# Fitting a Minibinder to a Prolyl Isomerase

A phenylalanine on a loop of the target offers its ring to helix and tail residues of the binder alike. Around it lie nonpolar side chains, exposed backbone groups and a stretch of small polar residues. The target is a peptidyl-prolyl cis-trans isomerase from Alphaproteobacteria, possibly a single domain of it, and the binder is a 63-residue miniprotein.

Target sequence: MQTAKQGDTVLIDYTVRTTDGSVVGGTEENGPQELKIGGGEIFPEIETALDGMDVGSEQTVTVTADNAFGQRREDMVIQIPREQLPPDSQPQPGMTLSAQQQDGSTVNLTITAVEEQSITADGNHPLAGQDLHFGLTLREIKPAA

Starting binder: MDYEEHYFELNGKRLRLVLYDNGHEAIYDVYDEEEDEIPYFPTDDEWIQLIFKFYKYRRYFRR

Predicted complex (target, then binder):
Amino acid sequence: MQTAKQGDTVLIDYTVRTTDGSVVGGTEENGPQELKIGGGEIFPEIETALDGMDVGSEQTVTVTADNAFGQRREDMVIQIPREQLPPDSQPQPGMTLSAQQQDGSTVNLTITAVEEQSITADGNHPLAGQDLHFGLTLREIKPAA
Amino acid sequence: MDYEEHYFELNGKRLRLVLYDNGHEAIYDVYDEEEDEIPYFPTDDEWIQLIFKFYKYRRYFRR
């Protein structure tokens, strides 16, 4: 039985779920992910789980929102008056808007509500506020190069 | 003030990650490689792959 340790390069499969059980990602379609344990290139929670894990075994690992895509920020949810929208627009929830900030950068907003005089637009990362629950399987410990 | 561009491939797509930090806010955008104006909007699964690929830049995704 091979056991993973710090410094190993491994192949893992995983499924990622949010707390409500929704699947938001995984390796099912693109095949196992290669990564080096202890390289600082992955979530520490996953590195800790992999250290000492046997090939073929499974674990569940939680990465909190603070350690993933961050918490939602209330100040990134804004009201935009309808008259500030392009004249031919037909705003609907789920549509995206791009706005230029004062420093010249672009921020992307998702419309979440449409009202008579305004729309509500959300600039948060789509996964902001989500704890990520990884169901990991260790597939292989690769030979040292 | 920091500005970085990273070219990468994701699910067969050639993409460009733009990271901008003016000392007050960290900002990200994703584009198709040849696109300069219209953002590419990663799916949730693509974001999971992205944060693995660019883990050292994760602070930009927590804006």

Every structure and change in binding described here is computed, and none is measured. Each candidate is made from, and compared with, the best design so far, called the incumbent. Mutations are always in the binder.

## 1. His24 to Asn

His24, on the binder's third strand, has no steady contact with the target. After its mutation to Asn, predicted binding is essentially unchanged. The asparagine finds no partner either, so there seems to be little to gain or lose, and the starting design remains the incumbent.

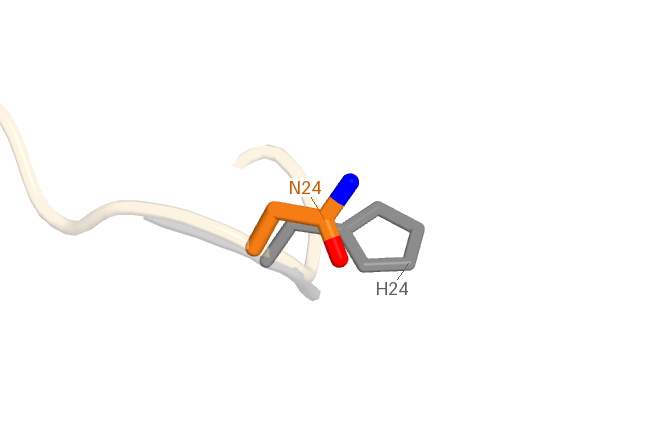
His24 to Asn, with no target residue near enough to draw; in close-ups the old side chain is gray, the new one orange and target residues blue. These views use one predicted model apiece and draw its polar contacts as dashes; a bond that most other predictions lack is treated as absent in the text.

## 2. Arg62 to Ala

Arg62, in the binder's tail, hydrogen-bonds to the backbone of target Asn67 and Ala68 and packs against Asn67, Phe69 and Gly70. Mutation to Ala weakens the predicted interaction.

The alanine only grazes target Phe69, Gly70 and Arg73. Binder Glu25 gains a salt bridge to Arg73, while binder Asp29 loses its hydrogen bond to target Asn108. A methyl group probably cannot replace arginine's reach and hydrogen-bond donors.

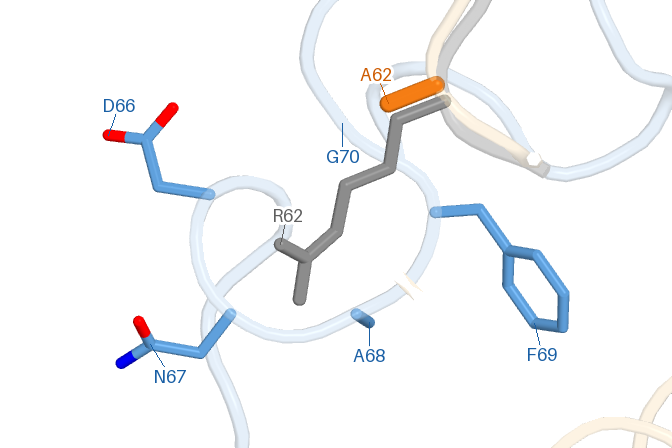
Arg62 to Ala beside target Asp66, Asn67, Ala68, Phe69 and Gly70.

## 3. Phe52 to Ile

Phe52 projects from the binder's helix among target Tyr14, Gln33, Ile42, Phe43, Ile46 and Phe134. With Ile introduced, predicted affinity falls sharply, and no reliable bound arrangement emerges. Isoleucine is nonpolar too, but shorter and branched, which suggests that this pocket demands a close match in shape.

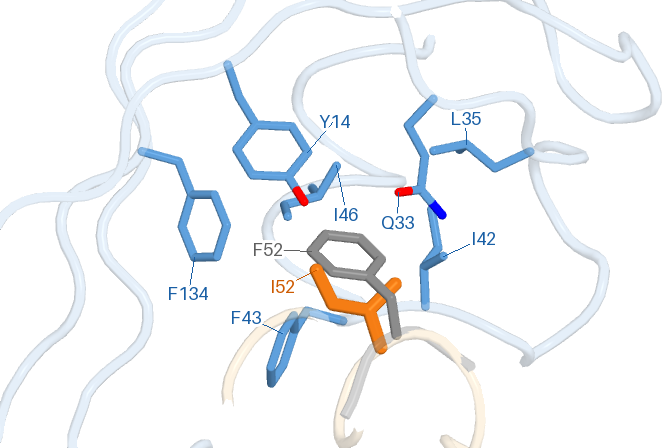
Phe52 to Ile, superimposed among target Tyr14, Gln33, Ile42, Phe43, Ile46 and Phe134.

## 4. Tyr20 to Val

Tyr20, on the binder's second strand, rests against target Ser105. Computationally, the candidate carrying Val binds comparably to the incumbent, which stays. Valine makes no lasting contact, so the ring's touch on a small polar residue appears to be worth little.

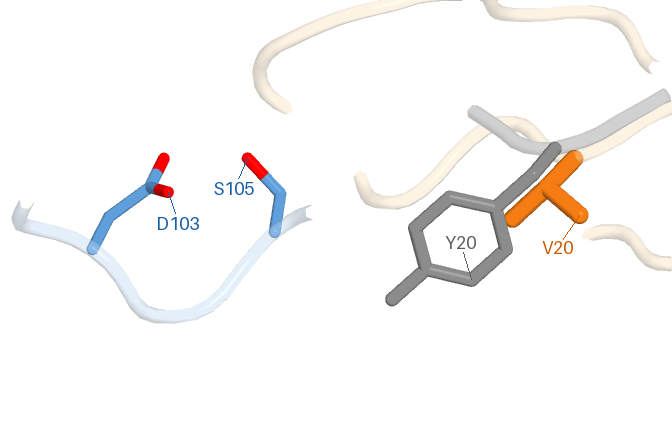
Tyr20 to Val near target Asp103 and Ser105.

## 5. Phe52 to Tyr

This mutation adds a hydroxyl to the ring that sits among target Tyr14, Ile42, Phe134 and their neighbors. The predicted verdict is strongly destabilizing for binding, and the binder cannot be placed with confidence. The hydroxyl may lack room or a hydrogen-bond partner. Taken with the isoleucine result, this points to a pocket that suits phenylalanine in both outline and polarity.

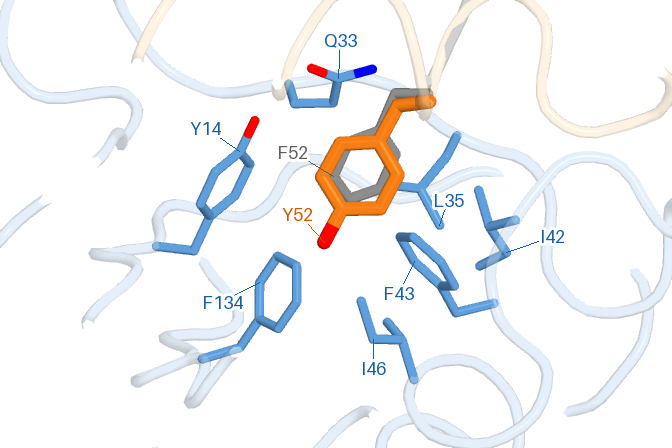
Phe52 to Tyr, superimposed among target Tyr14, Gln33, Ile42, Phe43, Ile46 and Phe134.

## 6. Tyr20 to Asp and Asp45 to Glu

Tyr20 touches target Ser105. Asp45, in the binder's helix, makes a backbone-to-backbone hydrogen bond with target Val24, packs on Gly25 and hydrogen-bonds to the backbone of Gly26. Together, Asp at 20 and Glu at 45 seem to hurt predicted binding badly.

No dependable pose remains. Glutamate's extra methylene could spoil a close fit to the target backbone, and position 20 does tolerate valine. A charge there is a different matter, however, so neither mutation can be blamed alone.

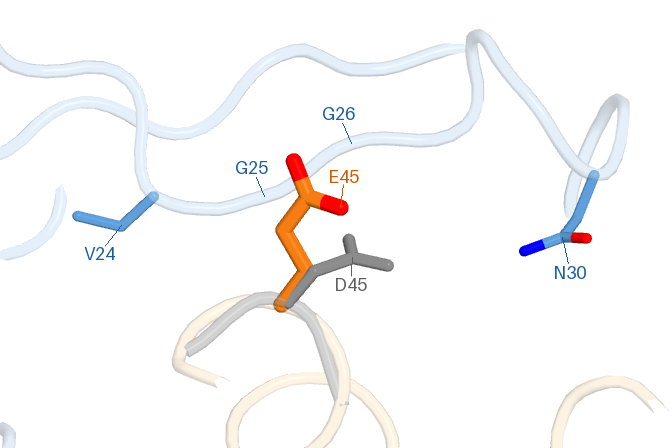
Asp45 to Glu, superimposed beside target Val24, Gly25, Gly26 and Asn30.

## 7. Glu25 to Tyr

Glu25, on the binder's third strand, only brushes target Gln101. After its mutation to Tyr, predicted binding improves, and this candidate becomes the incumbent.

The tyrosine itself makes only glancing contact with target Thr106 and His125. Binder Met1 now packs on target Asp103, and binder Tyr55 on target Pro44. Meanwhile binder Tyr28 leaves target His125, and binder Asp29 and Pro39 leave target Asn108. These exchanges do not clearly explain the gain.

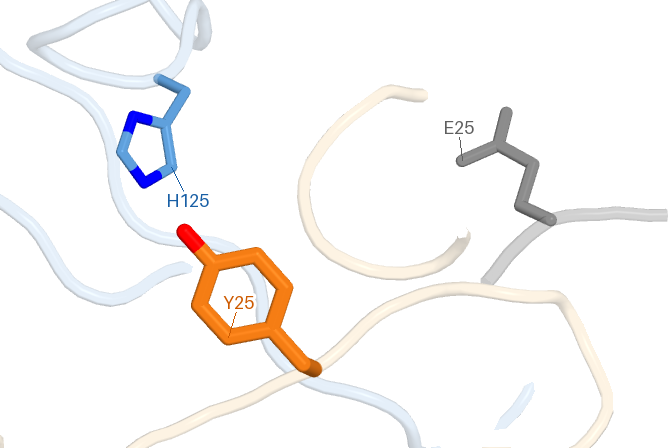
Glu25 to Tyr, superimposed near target His125.

## 8. Ile51 to Arg and Arg63 to Gln

Ile51, in the binder's helix, packs against target Phe43 and Phe69, while the terminal Arg63 lightly touches target Arg73 and Met76. Substituting Arg at 51 and Gln at 63 greatly weakens the predicted interaction.

Arg51 keeps Phe69 and hydrogen-bonds to the backbone of target Ala68, but loses Phe43; Gln63 just reaches Phe69. The binder shifts, bringing its Ile48 onto target Phe69, His125 and Leu127 and breaking contacts at its Met1, Asn11 and Asn22. A charge replacing a nonpolar group between two rings is a plausible cause, though the mutations are not tested separately.

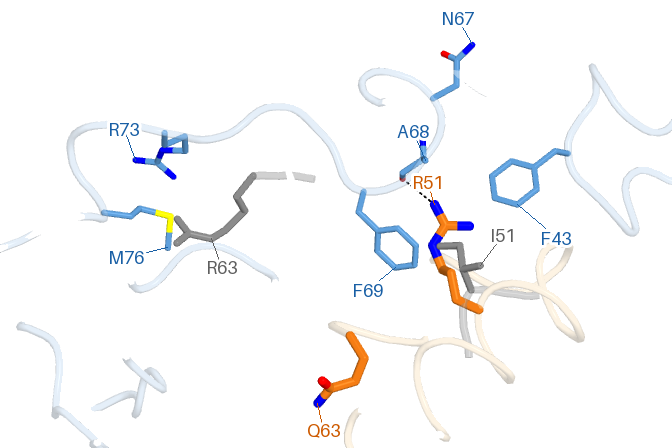
Ile51 to Arg and Arg63 to Gln, with target Phe43, Asn67, Ala68, Phe69, Arg73 and Met76.

## 9. Tyr55 to Ile

Tyr55, in the loop after the binder's helix, lies across target Glu41, Ile42, Phe43 and Pro44. With Ile introduced, computed affinity falls.

Isoleucine keeps the first three contacts but misses Pro44, and binder Ile48 loses target Tyr14. New contacts from binder Arg58 and Arg62 do not make up the difference. A broad ring probably covers this loop better than an aliphatic side chain.

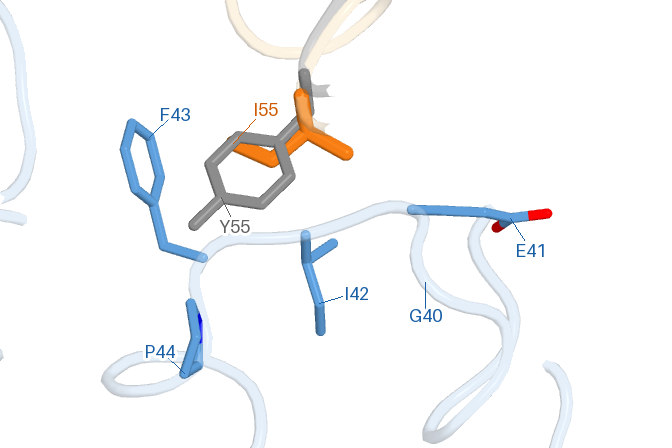
Tyr55 to Ile against target Gly40, Glu41, Ile42, Phe43 and Pro44.

## 10. Tyr20 to Phe

This mutation removes the hydroxyl from the ring resting on target Ser105. In the calculation, the candidate binds much as the incumbent does and is not adopted. Phe20 packs on target Gly104 and Ser105, while binder Tyr55 slips off target Pro44. The hydroxyl looks dispensable, in keeping with the valine result.

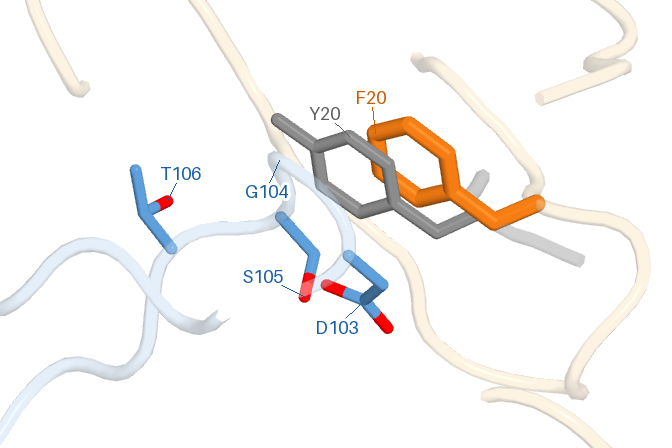
Tyr20 to Phe beside target Asp103, Gly104, Ser105 and Thr106.

## 11. Ile48 to Lys

Ile48, in the binder's helix, packs against target Tyr14 and Val16. The predicted verdict on Lys is severely destabilizing for binding, with no trustworthy placement of the binder. Lysine probably forfeits a compact nonpolar fit and brings a charge where it is costly to bury.

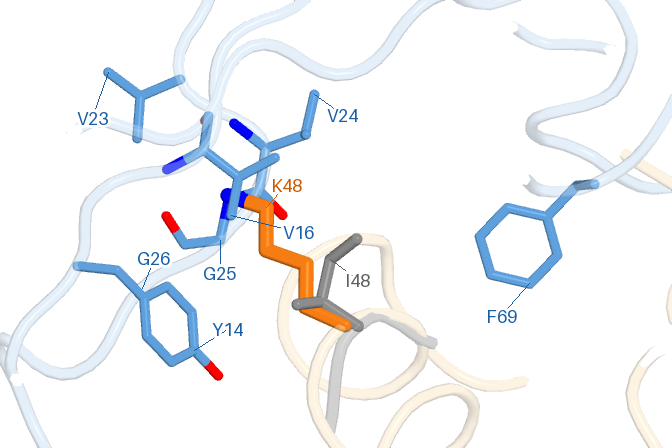
Ile48 to Lys, superimposed near target Tyr14, Val16, Val24, Gly25 and Phe69.

## 12. Ile48 to Ala

Here the isoleucine on target Tyr14 and Val16 is trimmed to a methyl group. The mutation seems to hurt predicted binding, though less than lysine does.

Ala48 merely skims target Val24 and Gly25, and the binder moves. Its Tyr20 gains contacts with target Thr106 and Val107, but its Asn11 and Asn22 lose their hydrogen bonds. Avoiding charge is apparently not enough, and the site also needs nonpolar bulk.

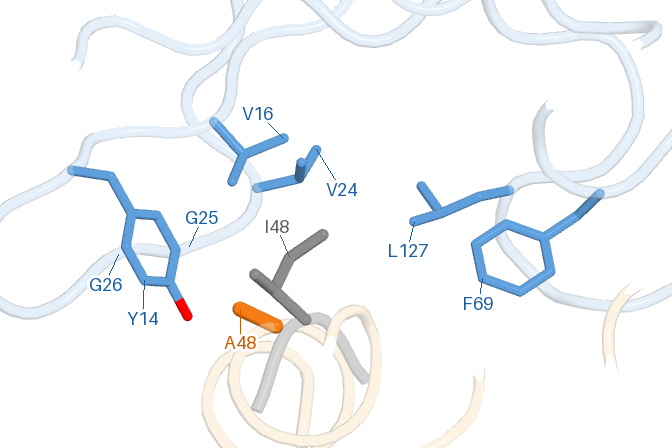
Ile48 to Ala near target Tyr14, Val16, Val24, Gly25, Phe69 and Leu127.

## 13. Trp47 to Phe

Trp47, in the binder's helix, packs against target Phe69 and His125. After its mutation to Phe, predicted binding is greatly reduced, and the complex has no well-supported arrangement. A single ring may be too small to stand in for the indole, although a role for tryptophan in the binder's own fold cannot be excluded.

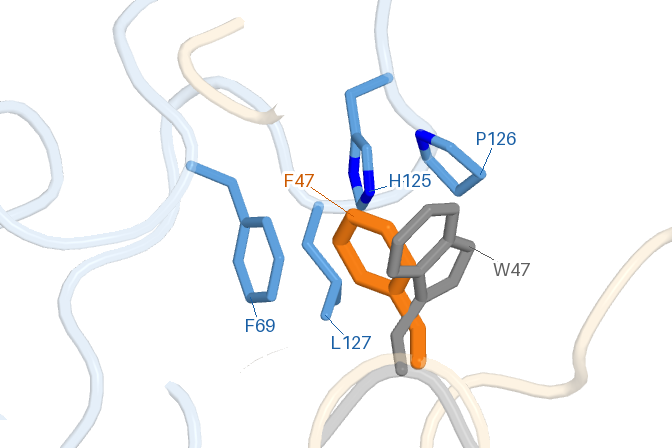
Trp47 to Phe, superimposed beside target Phe69, His125, Pro126 and Leu127.

## 14. His24 to Asn and Arg58 to His

In the current incumbent, His24 hydrogen-bonds to target Gln101, while Arg58, in the binder's tail, has no persistent partner. Introducing Asn at 24 and His at 58 strengthens the predicted interaction, and this candidate becomes the incumbent.

Asn24 hydrogen-bonds to target Ser105. His58 packs on target Phe43 and hydrogen-bonds to the backbone of Asn67 and Ala68. Binder Arg62 moves from target Asn67 to the backbone of Asp66, and binder Tyr55 loses target Pro44.

Histidine's combination of a flat ring and polar nitrogens plausibly suits this spot. Asn24 alone is neutral in the first candidate, but that design lacks Tyr25, so the credit here cannot be divided.

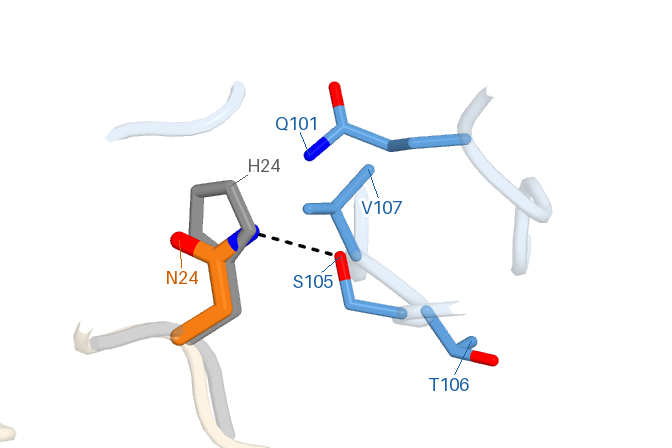
His24 to Asn beside target Gln101, Ser105, Thr106 and Val107.

## 15. Asp44 to Tyr

Asp44, near the start of the binder's helix, lies against target Val24 and Leu127. With Tyr introduced, predicted affinity holds steady, and the incumbent stays. The ring keeps both contacts and adds target Pro126. The position may be exposed enough that extra packing counts for little.

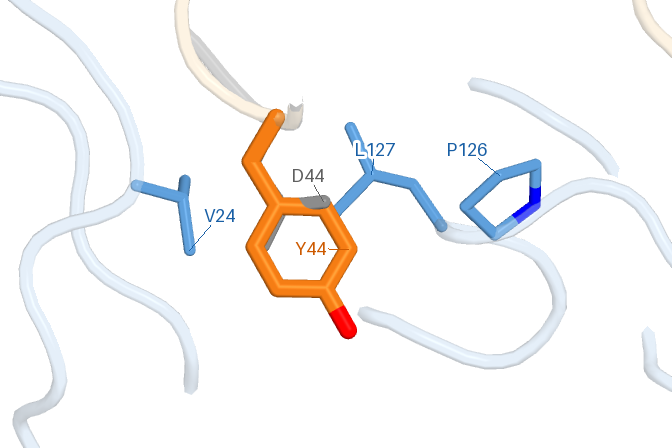
Asp44 to Tyr beside target Val24, Pro126 and Leu127.

## 16. Asp2 to Lys and Asp44 to Tyr

Asp2, at the binder's N-terminal end, has no stable target contact, and Asp44 touches target Val24 and Leu127. Computationally, the candidate with Lys2 and Tyr44 binds on a par with the incumbent and is not kept. Tyr44 again adds target Pro126, while Lys2 stays unengaged, which probably explains why reversing its charge matters so little.

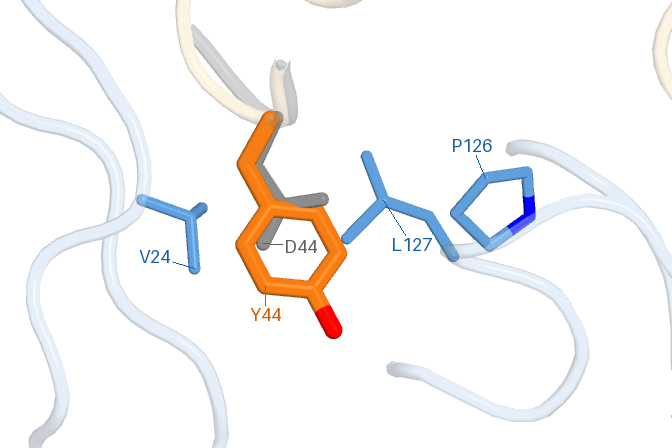
Asp44 to Tyr, from the candidate with Lys2, near target Val24, Pro126 and Leu127.

## 17. Lys13 to Arg and Asp44 to Tyr

Lys13, on the binder's second strand, has no regular partner on the target, whereas Asp44 meets Val24 and Leu127. The predicted verdict on Arg13 with Tyr44 is neutral for binding, so the incumbent stands. Arg13 stays clear of the target. Both Tyr44 and binder Trp47 reach target Pro126, suggesting again that covering this proline brings little benefit.

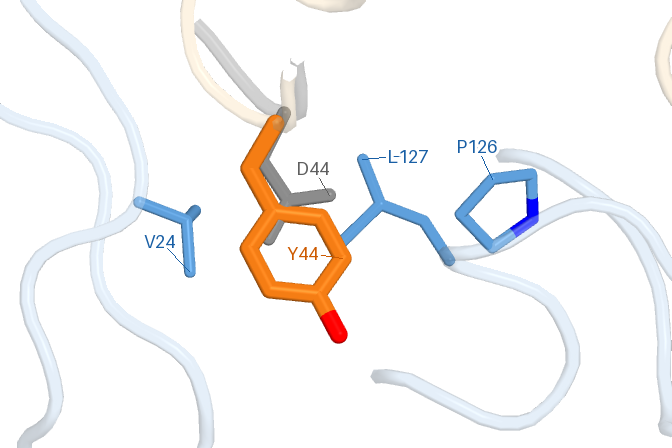
Asp44 to Tyr, from the candidate with Arg13, near target Val24, Pro126 and Leu127.

## 18. Phe41 to Leu and Tyr55 to Leu

Phe41, in the loop before the binder's helix, packs on target Thr96, Leu97 and Asn108. Tyr55 covers target Glu41, Ile42 and Phe43. Replacing both with Leu seems to hurt predicted binding greatly.

Leu41 retains only faint contact with Thr96 and Asn108, while Leu55 keeps all three partners. Target Phe43 gains binder Phe52 but loses binder His58. Smaller contact surfaces at both positions could be responsible, as the isoleucine result hints for 55, but their shares are unknown.

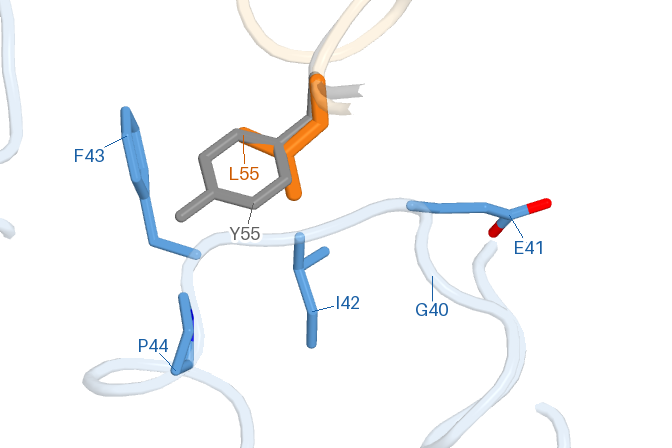
Tyr55 to Leu against target Gly40, Glu41, Ile42, Phe43 and Pro44.

## 19. Ile27 to Val

Ile27, on the binder's third strand, makes no sustained contact with the target. After its mutation to Val, predicted binding is about the same, and the incumbent stays. Val27 grazes target Asn108, and binder Asn24 picks up target Val107. Losing one carbon at the margin of the interface appears harmless.

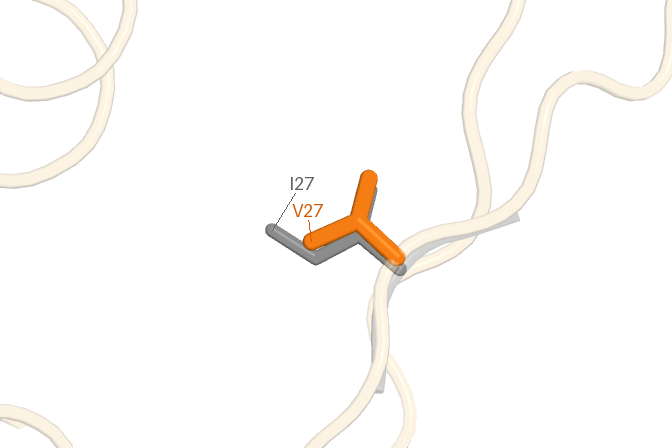
Ile27 to Val, with no target residue near enough to draw.

## The resulting design

The best design overall is candidate 14, which carries His24 to Asn, Glu25 to Tyr and Arg58 to His. It is predicted to bind better than the starting design, through a confidently modelled interface.

Final binder: MDYEEHYFELNGKRLRLVLYDNGNYAIYDVYDEEEDEIPYFPTDDEWIQLIFKFYKYHRYFRR

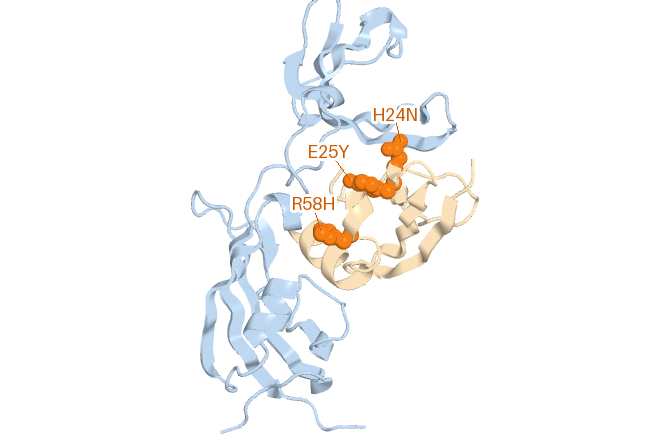
The whole final complex, with the target pale blue, the binder pale orange and side chains that differ from the start as orange spheres.

## What this target wants

The predictions favor a binder anchored by its helix: phenylalanine at 52 in the pocket of target Tyr14, Ile42 and Phe134, a substantial nonpolar side chain at 48 against Tyr14 and Val16, and tryptophan at 47 beside His125. On the less direct evidence of paired mutations, they also favor isoleucine at 51 against target Phe43 and Phe69, a short aspartate at 45 and an aromatic ring at 41.

Beyond the helix, they favor tyrosine at 55 across target Glu41 to Phe43, and arginine at 62 to reach the target backbone near Phe69. Tyrosine at 25 helps for unclear reasons, and hydrogen-bonding Asn24 and His58 help as a pair. Binder positions 2, 13, 27 and 44 tolerate the substitutions tried, and 20 accepts valine or phenylalanine.

The changes to avoid are shrinking the anchors, adding a hydroxyl at 52, and placing charge at 48 or, probably, 51. On this target, preserving the fit of the nonpolar core is predicted to matter more than adding contacts at the rim.